The target is the UPF0292 protein ENF24_05580 from Methanosarcinales, possibly just one domain of it.

Target sequence: MTAKIKDGVRRYEQIEQVLEEMRRESDCGAVIVVEGKNDVSALRNLGIRGAIKSLSGQSLLHLADTLAYDYDSVIILTDWDRKGDELSSRIAIYLQAHGTTTDTALRAWLKKLVRKDIKDVQGLDTYLLKLRQDIIKYVR

Starting minibinder: SNEGIKLEPENIRNPGDNYTVYSILVKDKDGNWIKLAKDVIFDPKTGTFDQNGTEFTLEELKTLLSVASRILAQ

Modelled complex:
Amino acid sequence: MTAKIKDGVRRYEQIEQVLEEMRRESDCGAVIVVEGKNDVSALRNLGIRGAIKSLSGQSLLHLADTLAYDYDSVIILTDWDRKGDELSSRIAIYLQAHGTTTDTALRAWLKKLVRKDIKDVQGLDTYLLKLRQDIIKYVR
Amino acid sequence: SNEGIKLEPENIRNPGDNYTVYSILVKDKDGNWIKLAKDVIFDPKTGTFDQNGTEFTLEELKTLLSVASRILAQ
């Protein structure tokens, strides 16, 4: 279903603003936490150059403890479903209790913008390609 | 940046109307102005622009064109 062009343009611009802030925080040393390897690949395609850690193959508590020890700043970017919401909350509580700066706002903004269309981070790069194509098709 | 986008009046006007029709130009990496869109109609009574049958405020139109320009530059 195609949204009105005005809504699509606004959504695209807002997603790009969130991604640019994420790139800035990542470039300044924040680690991004995702659920799986395909999420890492999607973020690399979106220009994230800093550290990304996935939950794949390890327990939540082990990862959160490692993050608290190794990093001063963490961006949580788990999937936008119920499990991802729970993981985000649990990791954030642990990190905040250990004095680690924790960003959950970027995930919340992305969720608001995309959750009707995609549920996971791995789909984000393809989703943006579709929005770009729709906008150019409209202008031409 | 707005420095790479401009509105240029088109030579064709409707007789008897106060509407202005614009082409939209964007500057490429070599500094050349290229046409992104045409037939954008400004209605001075409402202060709005019509692009492909959708009515935009100036702010909304600037957003559309800025986004389109950035996509095309990549």

Every structure here is a model, and every gain, loss or tie was computed rather than measured.

## Mutant 1: Leu64

Changing the binder's Leu64 to Ile was predicted to weaken binding relative to the starting design, our baseline. From its place on the binder's helix, leucine rested against the target's Tyr138 and Val139. Isoleucine lost both and touched the target's Val9 instead. The two side chains are equally large and similarly greasy, but isoleucine branches closer to the backbone, so shape probably made the difference.

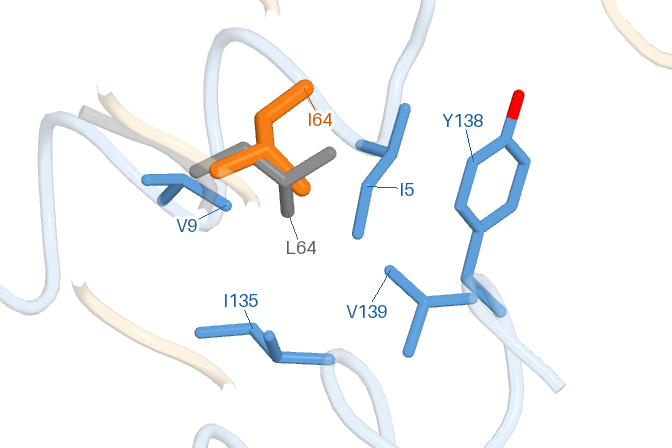
Leu64 to Ile near the target's Val9, Tyr138 and Val139, with the old side chain in gray, the new one in orange and target residues in blue. Here and below, any dashes link polar atoms that lie close in one sampled model; the text goes by what most predictions agree on, which may be fewer bonds.

## Mutant 2: Phe56

With Phe56 changed to Tyr, the design underperformed badly in silico. The original ring, on a binder strand, lay against the target's Lys6 and Tyr138. The mutant could not be placed reliably, so its contacts are unknown. Tyrosine adds only a hydroxyl, but that group needs room and a hydrogen-bond partner, and this site may offer neither.

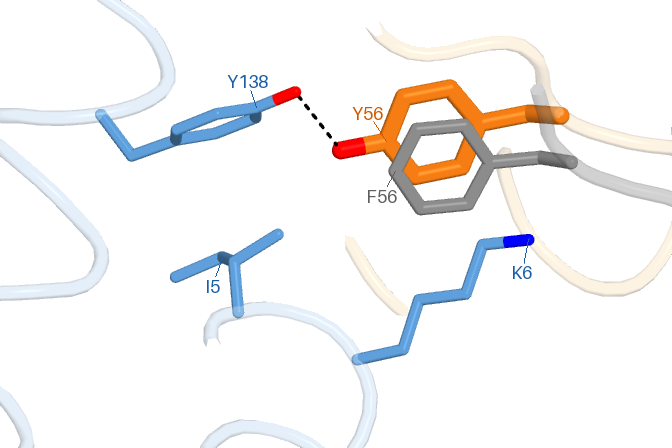
Phe56 to Tyr, with the target's Ile5, Lys6 and Tyr138.

## Mutant 3: Leu36

Leu36 to Ala lowered the predicted binding strength. Leucine had reached from a binder loop to cover the target's Val139, whereas alanine only grazed Val139 and Arg140. A lone methyl group was probably too short to preserve that hydrophobic contact.

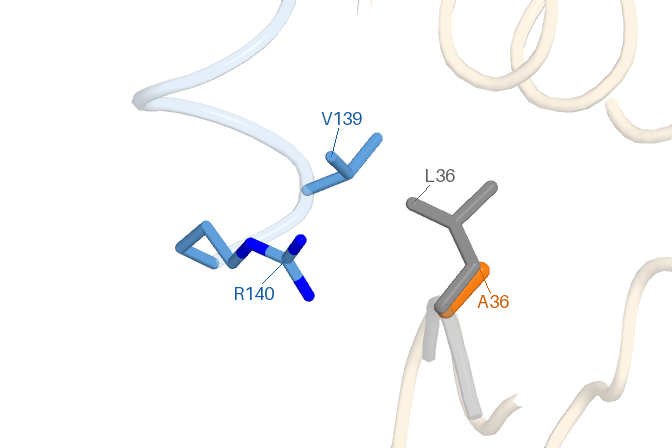
Leu36 to Ala beside the target's Val139 and Arg140.

## Mutant 4: Asn52, Leu64 and Ala68

This mutant combined Asn52 to His, Leu64 to Met and Ala68 to Lys, and was predicted to weaken binding sharply. In the baseline, the loop residue Asn52 touched the target's Tyr138 and hydrogen-bonded to its backbone. On the binder's helix, Leu64 met Tyr138 and Val139, and Ala68 also met Val139.

No dependable binding mode emerged for the mutant. A long, charged lysine seems a poor match for a spot where alanine sat against valine, but the other edits could have contributed as well.

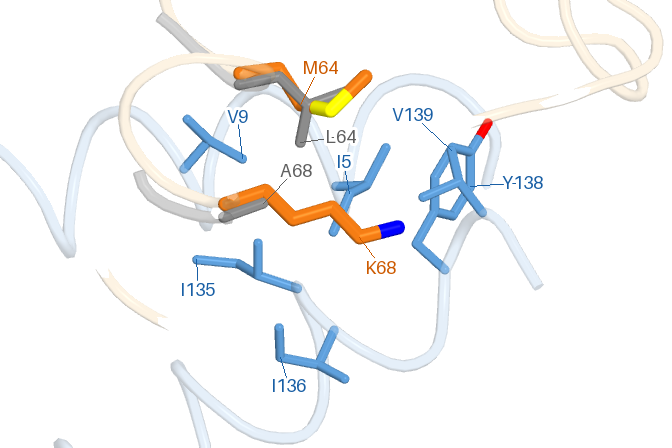
Leu64 to Met and Ala68 to Lys, with target residues including Ile135, Tyr138 and Val139.

## Mutant 5: Ala37, Phe56 and Glu60

Together, Ala37 to Gln, Phe56 to Trp and Glu60 to Ala fell far short of the baseline in silico. Ala37, in a loop, had only brushed the target's Val139. The other two residues both contacted the target's Lys6, Phe56 through its ring and the helical Glu60 through packing and a salt bridge.

The mutant's position on the target was uncertain. Alanine cannot form that salt bridge, and tryptophan may have crowded a site already sensitive to tyrosine, though the effects cannot be separated.

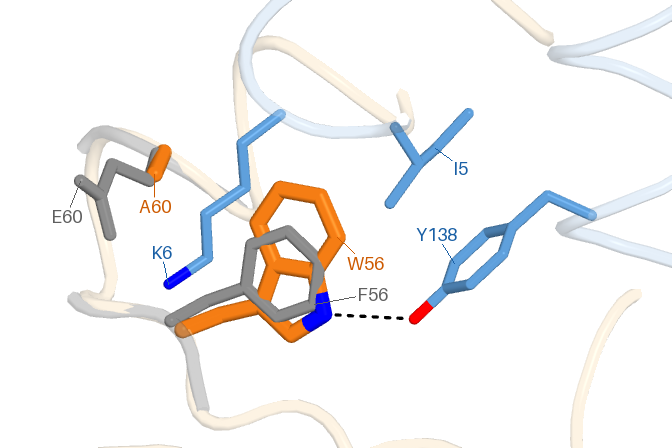
Phe56 to Trp and Glu60 to Ala around the target's Ile5, Lys6 and Tyr138.

## Mutant 6: Leu72

A large drop in predicted binding followed the edit of Leu72 to Trp. Near the end of the binder's helix, leucine had made a hydrophobic contact with the target's Ile136. With tryptophan, the modelled complex became unreliable. Its broad, rigid rings may not fit where the smaller leucine did, even though both side chains are hydrophobic.

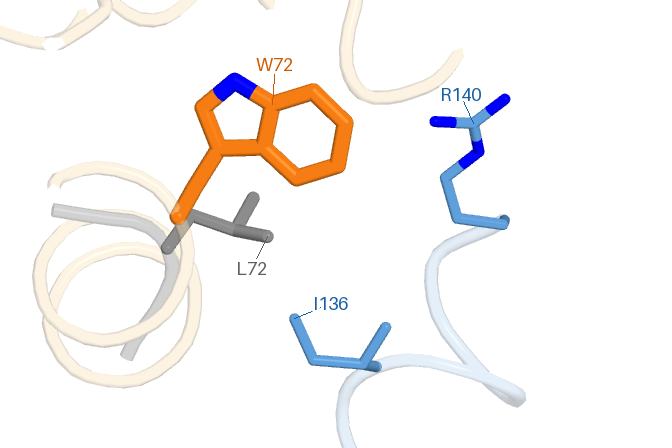
Leu72 to Trp near the target's Ile136 and Arg140.

## Mutant 7: Asn52, Val67 and Ile71

Asn52 to Val, Val67 to Trp and Ile71 to Gln made a mutant that underperformed by a wide margin in silico. In the baseline, the binder's helix pressed Val67 against the target's Val9, Tyr12, Glu13 and Ile135, and Ile71 against Tyr12, Arg132, Ile135 and Ile136.

The mutant found no convincing placement. Adding bulk at 67 and polarity at 71 plausibly disrupted this largely hydrophobic patch. Valine at 52 also could not make asparagine's hydrogen bond to Tyr138, so no single edit can be blamed.

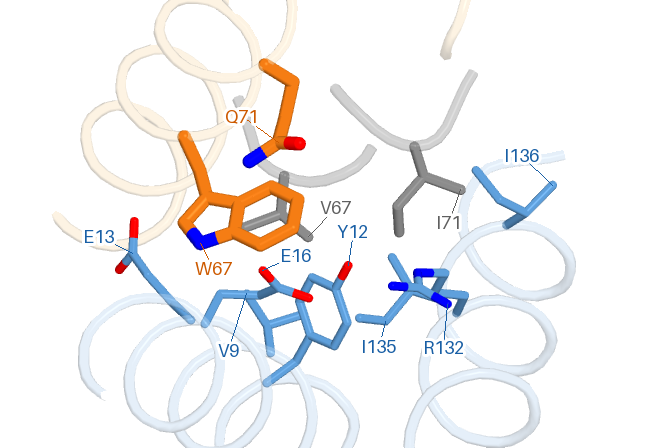
Val67 to Trp and Ile71 to Gln, overlaid on the baseline's pose near the target's Val9, Tyr12, Ile135 and Ile136.

## Mutant 8: Gln51

Binding was predicted to weaken when Gln51 became Glu. This strand residue had leaned on the target's Tyr138 and hydrogen-bonded to it through the binder's backbone. The mutant's contacts could not be established. Glutamate has nearly the same shape as glutamine, which suggests that the cost came from putting a negative charge against the aromatic ring.

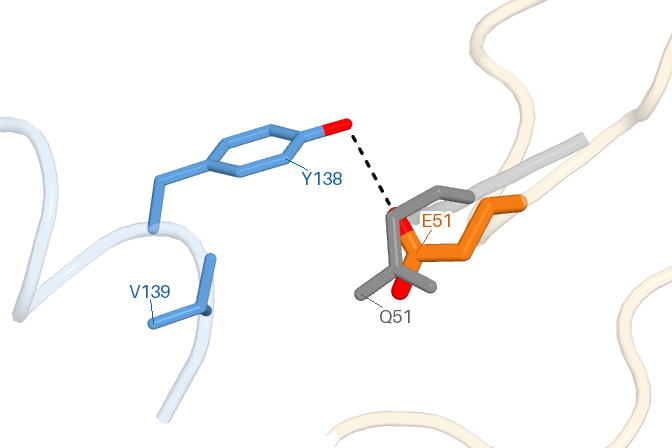
Gln51 to Glu next to the target's Tyr138 and Val139.

## Mutant 9: Lys35

Lys35 to Glu left predicted binding essentially unchanged, and the edit was not kept. Neither side chain at this strand position made a lasting contact with the target, which probably explains why even a charge reversal was tolerated.

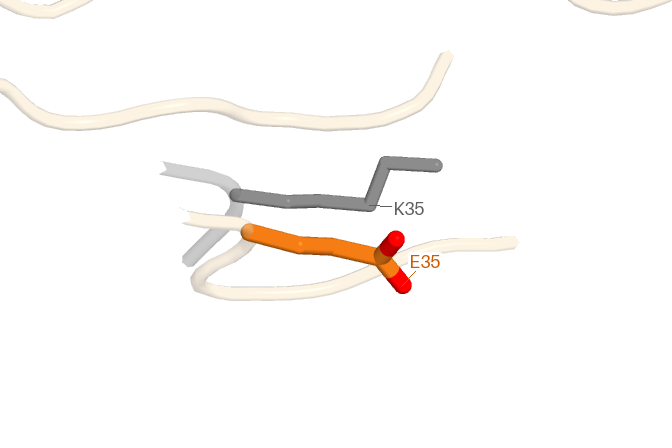
Lys35 to Glu, with no target residue near enough to show.

## Mutant 10: Leu36, Phe56 and Arg70

The combination of Leu36 to Ile, Phe56 to Glu and Arg70 to Gln was predicted to weaken binding greatly. Leu36 had covered the target's Val139, Phe56 had lain against Lys6 and Tyr138, and Arg70, on the helix, had formed a salt bridge with the target's Glu13.

The mutant's binding mode remained unresolved. Glutamate at 56 might look like a partner for Lys6, but it gives up the ring's nonpolar surface, while glutamine at 70 gives up a charge pair. Either loss, or the new shape at 36, could have mattered.

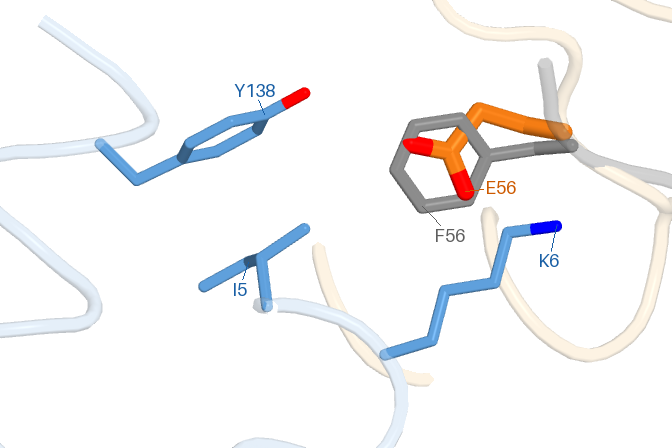
Phe56 to Glu, superimposed on the baseline's pose with the target's Ile5, Lys6 and Tyr138.

## Mutant 11: Gln51, Glu60 and Thr63

Editing Gln51 to Tyr, Glu60 to Trp and Thr63 to Glu led to severe underperformance in silico. Gln51 had contacted the target's Tyr138, Glu60 had paired with Lys6, and Thr63 had sat on the helix at the fringe of Val9 and Glu13.

There was no trustworthy model of the new complex. Possible causes include the bulk of the added rings, the loss of the Lys6 salt bridge and repulsion between the new Glu63 and the target's Glu13.

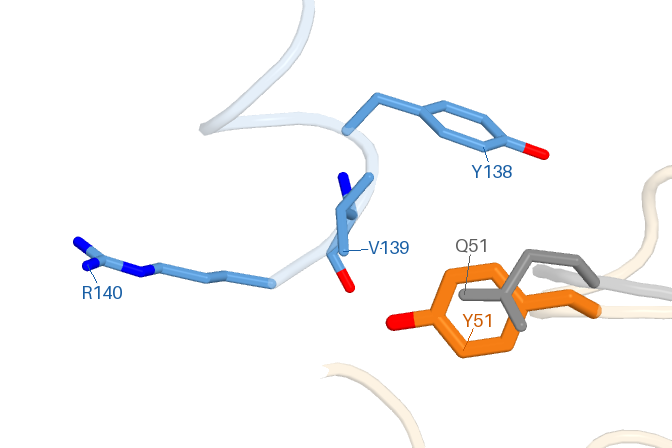
Gln51 to Tyr, placed on the baseline's pose beside the target's Tyr138, Val139 and Arg140.

## Mutant 12: Glu55, Leu64 and Ala68

Glu55 to Thr, Leu64 to Tyr and Ala68 to Ile jointly underperformed the baseline in silico. The strand residue Glu55 had hydrogen-bonded to the target's Lys6 through its own backbone, something threonine could in principle do too. Leu64 and Ala68 had shared the target's Val139. Enlarging both may have overfilled that space, although the mutant's placement was too uncertain to confirm it.

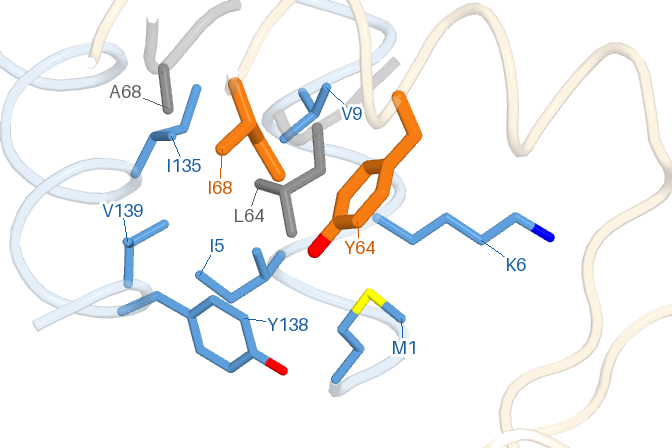
Leu64 to Tyr and Ala68 to Ile among target residues including Val9, Ile135, Tyr138 and Val139.

## Mutant 13: Gln51

Gln51 to Leu was predicted to strengthen binding substantially, and this mutant became the baseline. Leucine kept both the backbone hydrogen bond and the packing with the target's Tyr138. Elsewhere, the binder's Leu64 lost its contact with that tyrosine.

The contacts alone do not explain the gain. A reasonable inference is that Tyr138 prefers a nonpolar neighbor of moderate size, since leucine costs less to remove from water than glutamine. That would also fit the poorer result with charged glutamate and the result for the mutant that included a bulky tyrosine here.

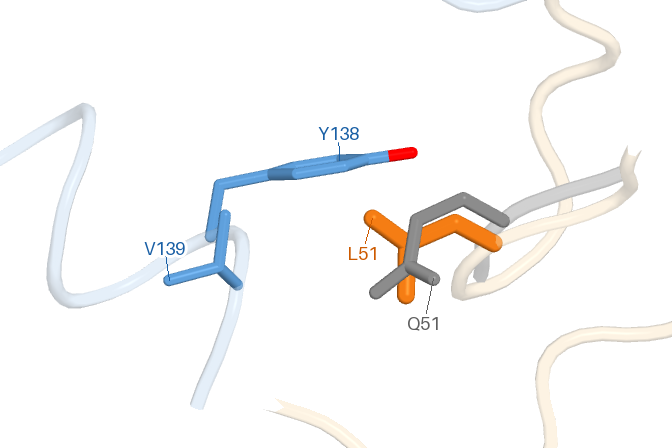
Gln51 to Leu alongside the target's Tyr138 and Val139.

## Mutant 14: Asp17, Val26 and Asn52

Added to the Leu51 baseline, Asp17 to Glu, Val26 to Glu and Asn52 to Asp outperformed it in silico, and all were carried forward. Position 17, in a loop, had no stable target contact before or after. Val26, on a strand, had none either, but Glu26 formed a salt bridge with the target's Arg140.

Asp52 still touched the target's Tyr138 but lost asparagine's hydrogen bond to its backbone. The binder's Lys38 now bonded to that backbone, and both Lys38 and Leu36 gained contact with Arg140. This new grip around Arg140 is a plausible source of the improvement, but none of the edits was tested alone.

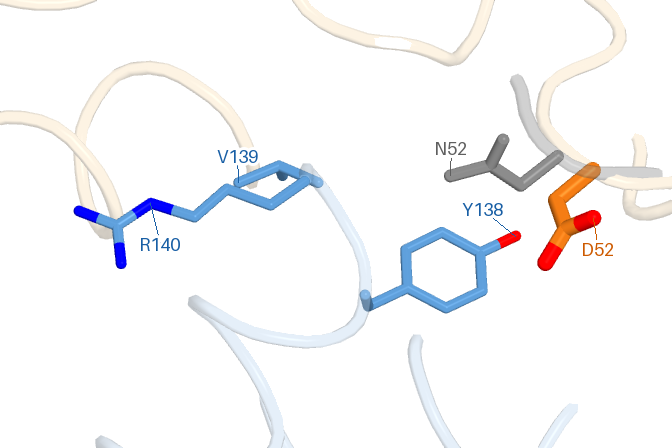
Asn52 to Asp near the target's Tyr138, Val139 and Arg140.

## Mutant 15: Lys38, Glu60 and Arg70

Against the updated baseline, Lys38 to Leu, Glu60 to Arg and Arg70 to Gln were predicted to weaken binding drastically. The mutant could not be positioned with any certainty, but each edit removed a polar interaction. Leucine cannot supply the hydrogen bond that the strand residue Lys38 made to the target's Tyr138 backbone. Arginine at 60 puts a like charge near the target's Lys6, and glutamine at 70 cannot form a salt bridge with Glu13. How much each cost is unknown.

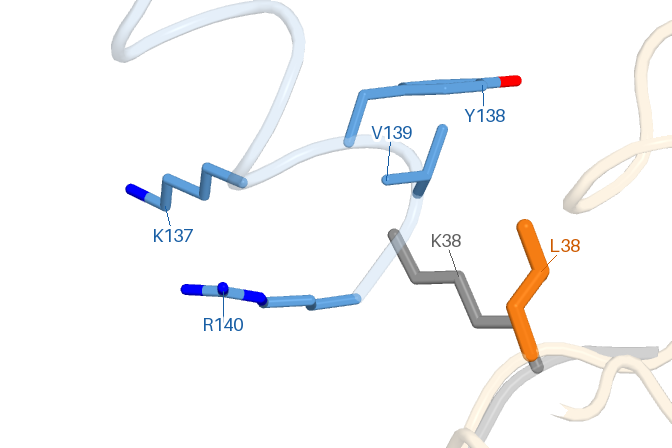
Lys38 to Leu, overlaid on the baseline's pose near the target's Tyr138, Val139 and Arg140.

## Mutant 16: Ser1

Ser1 to Asp performed about as well as the baseline in silico and was not adopted. The binder's first residue had no persistent contact with the target in either form, so the added charge probably had little to act on.

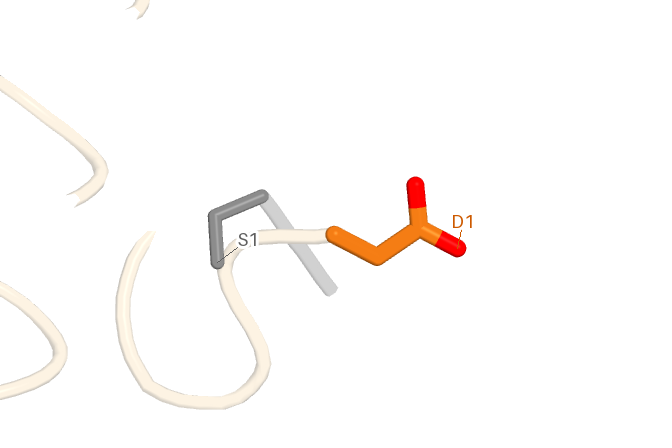
Ser1 to Asp, with no target residue close enough to appear.

## What the predictions favor

The best design was mutant 14, which carried Asp17 to Glu, Val26 to Glu, Gln51 to Leu and Asn52 to Asp. It far outperformed the starting design in silico, and its interface was modelled with confidence.

Final sequence: SNEGIKLEPENIRNPGENYTVYSILEKDKDGNWIKLAKDVIFDPKTGTFDLDGTEFTLEELKTLLSVASRILAQ

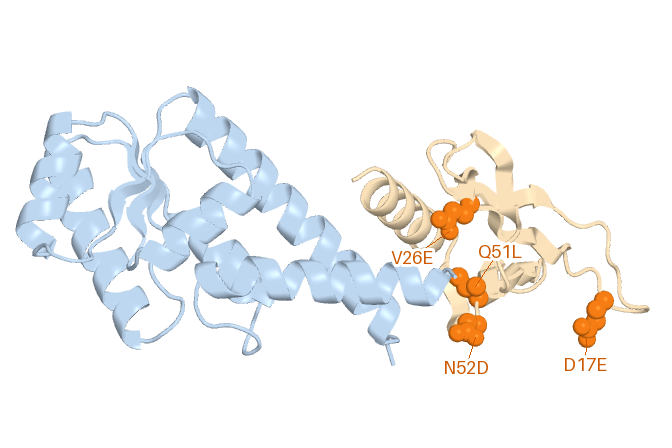
The final complex, with the target in pale blue, the binder in pale orange and side chains that differ from the start as orange spheres.

The predictions favor a binder that surrounds the target's Tyr138. In the final model, Leu51, Asp52, Phe56 and Leu64 lay against it, Thr54 and the backbone of Leu51 hydrogen-bonded to it, and Lys38 bonded to its backbone. Single edits support leucine at 51, phenylalanine at 56 and leucine at 64.

Along the binder's helix, the models favor small to medium nonpolar side chains: Val67 and Ile71 over the target's Val9, Tyr12, Ile135 and Ile136, Ala68 against Val139, and Leu72 against Ile136. In the loop at 36, leucine was preferred to alanine.

Around this core, the favored design matches charges, with the binder's Glu60 facing Lys6, Arg70 facing Glu13 and Glu26 facing Arg140. These pairs were only ever changed alongside other edits, so their individual value is less certain.

The predictions argue against a negative charge at 51, a hydroxyl on the ring at 56, isoleucine at 64 and tryptophan at 72. More tentatively, they discourage enlarging Val67 or Ala68, making position 71 polar, or breaking the salt bridges to the target's Lys6 and Glu13.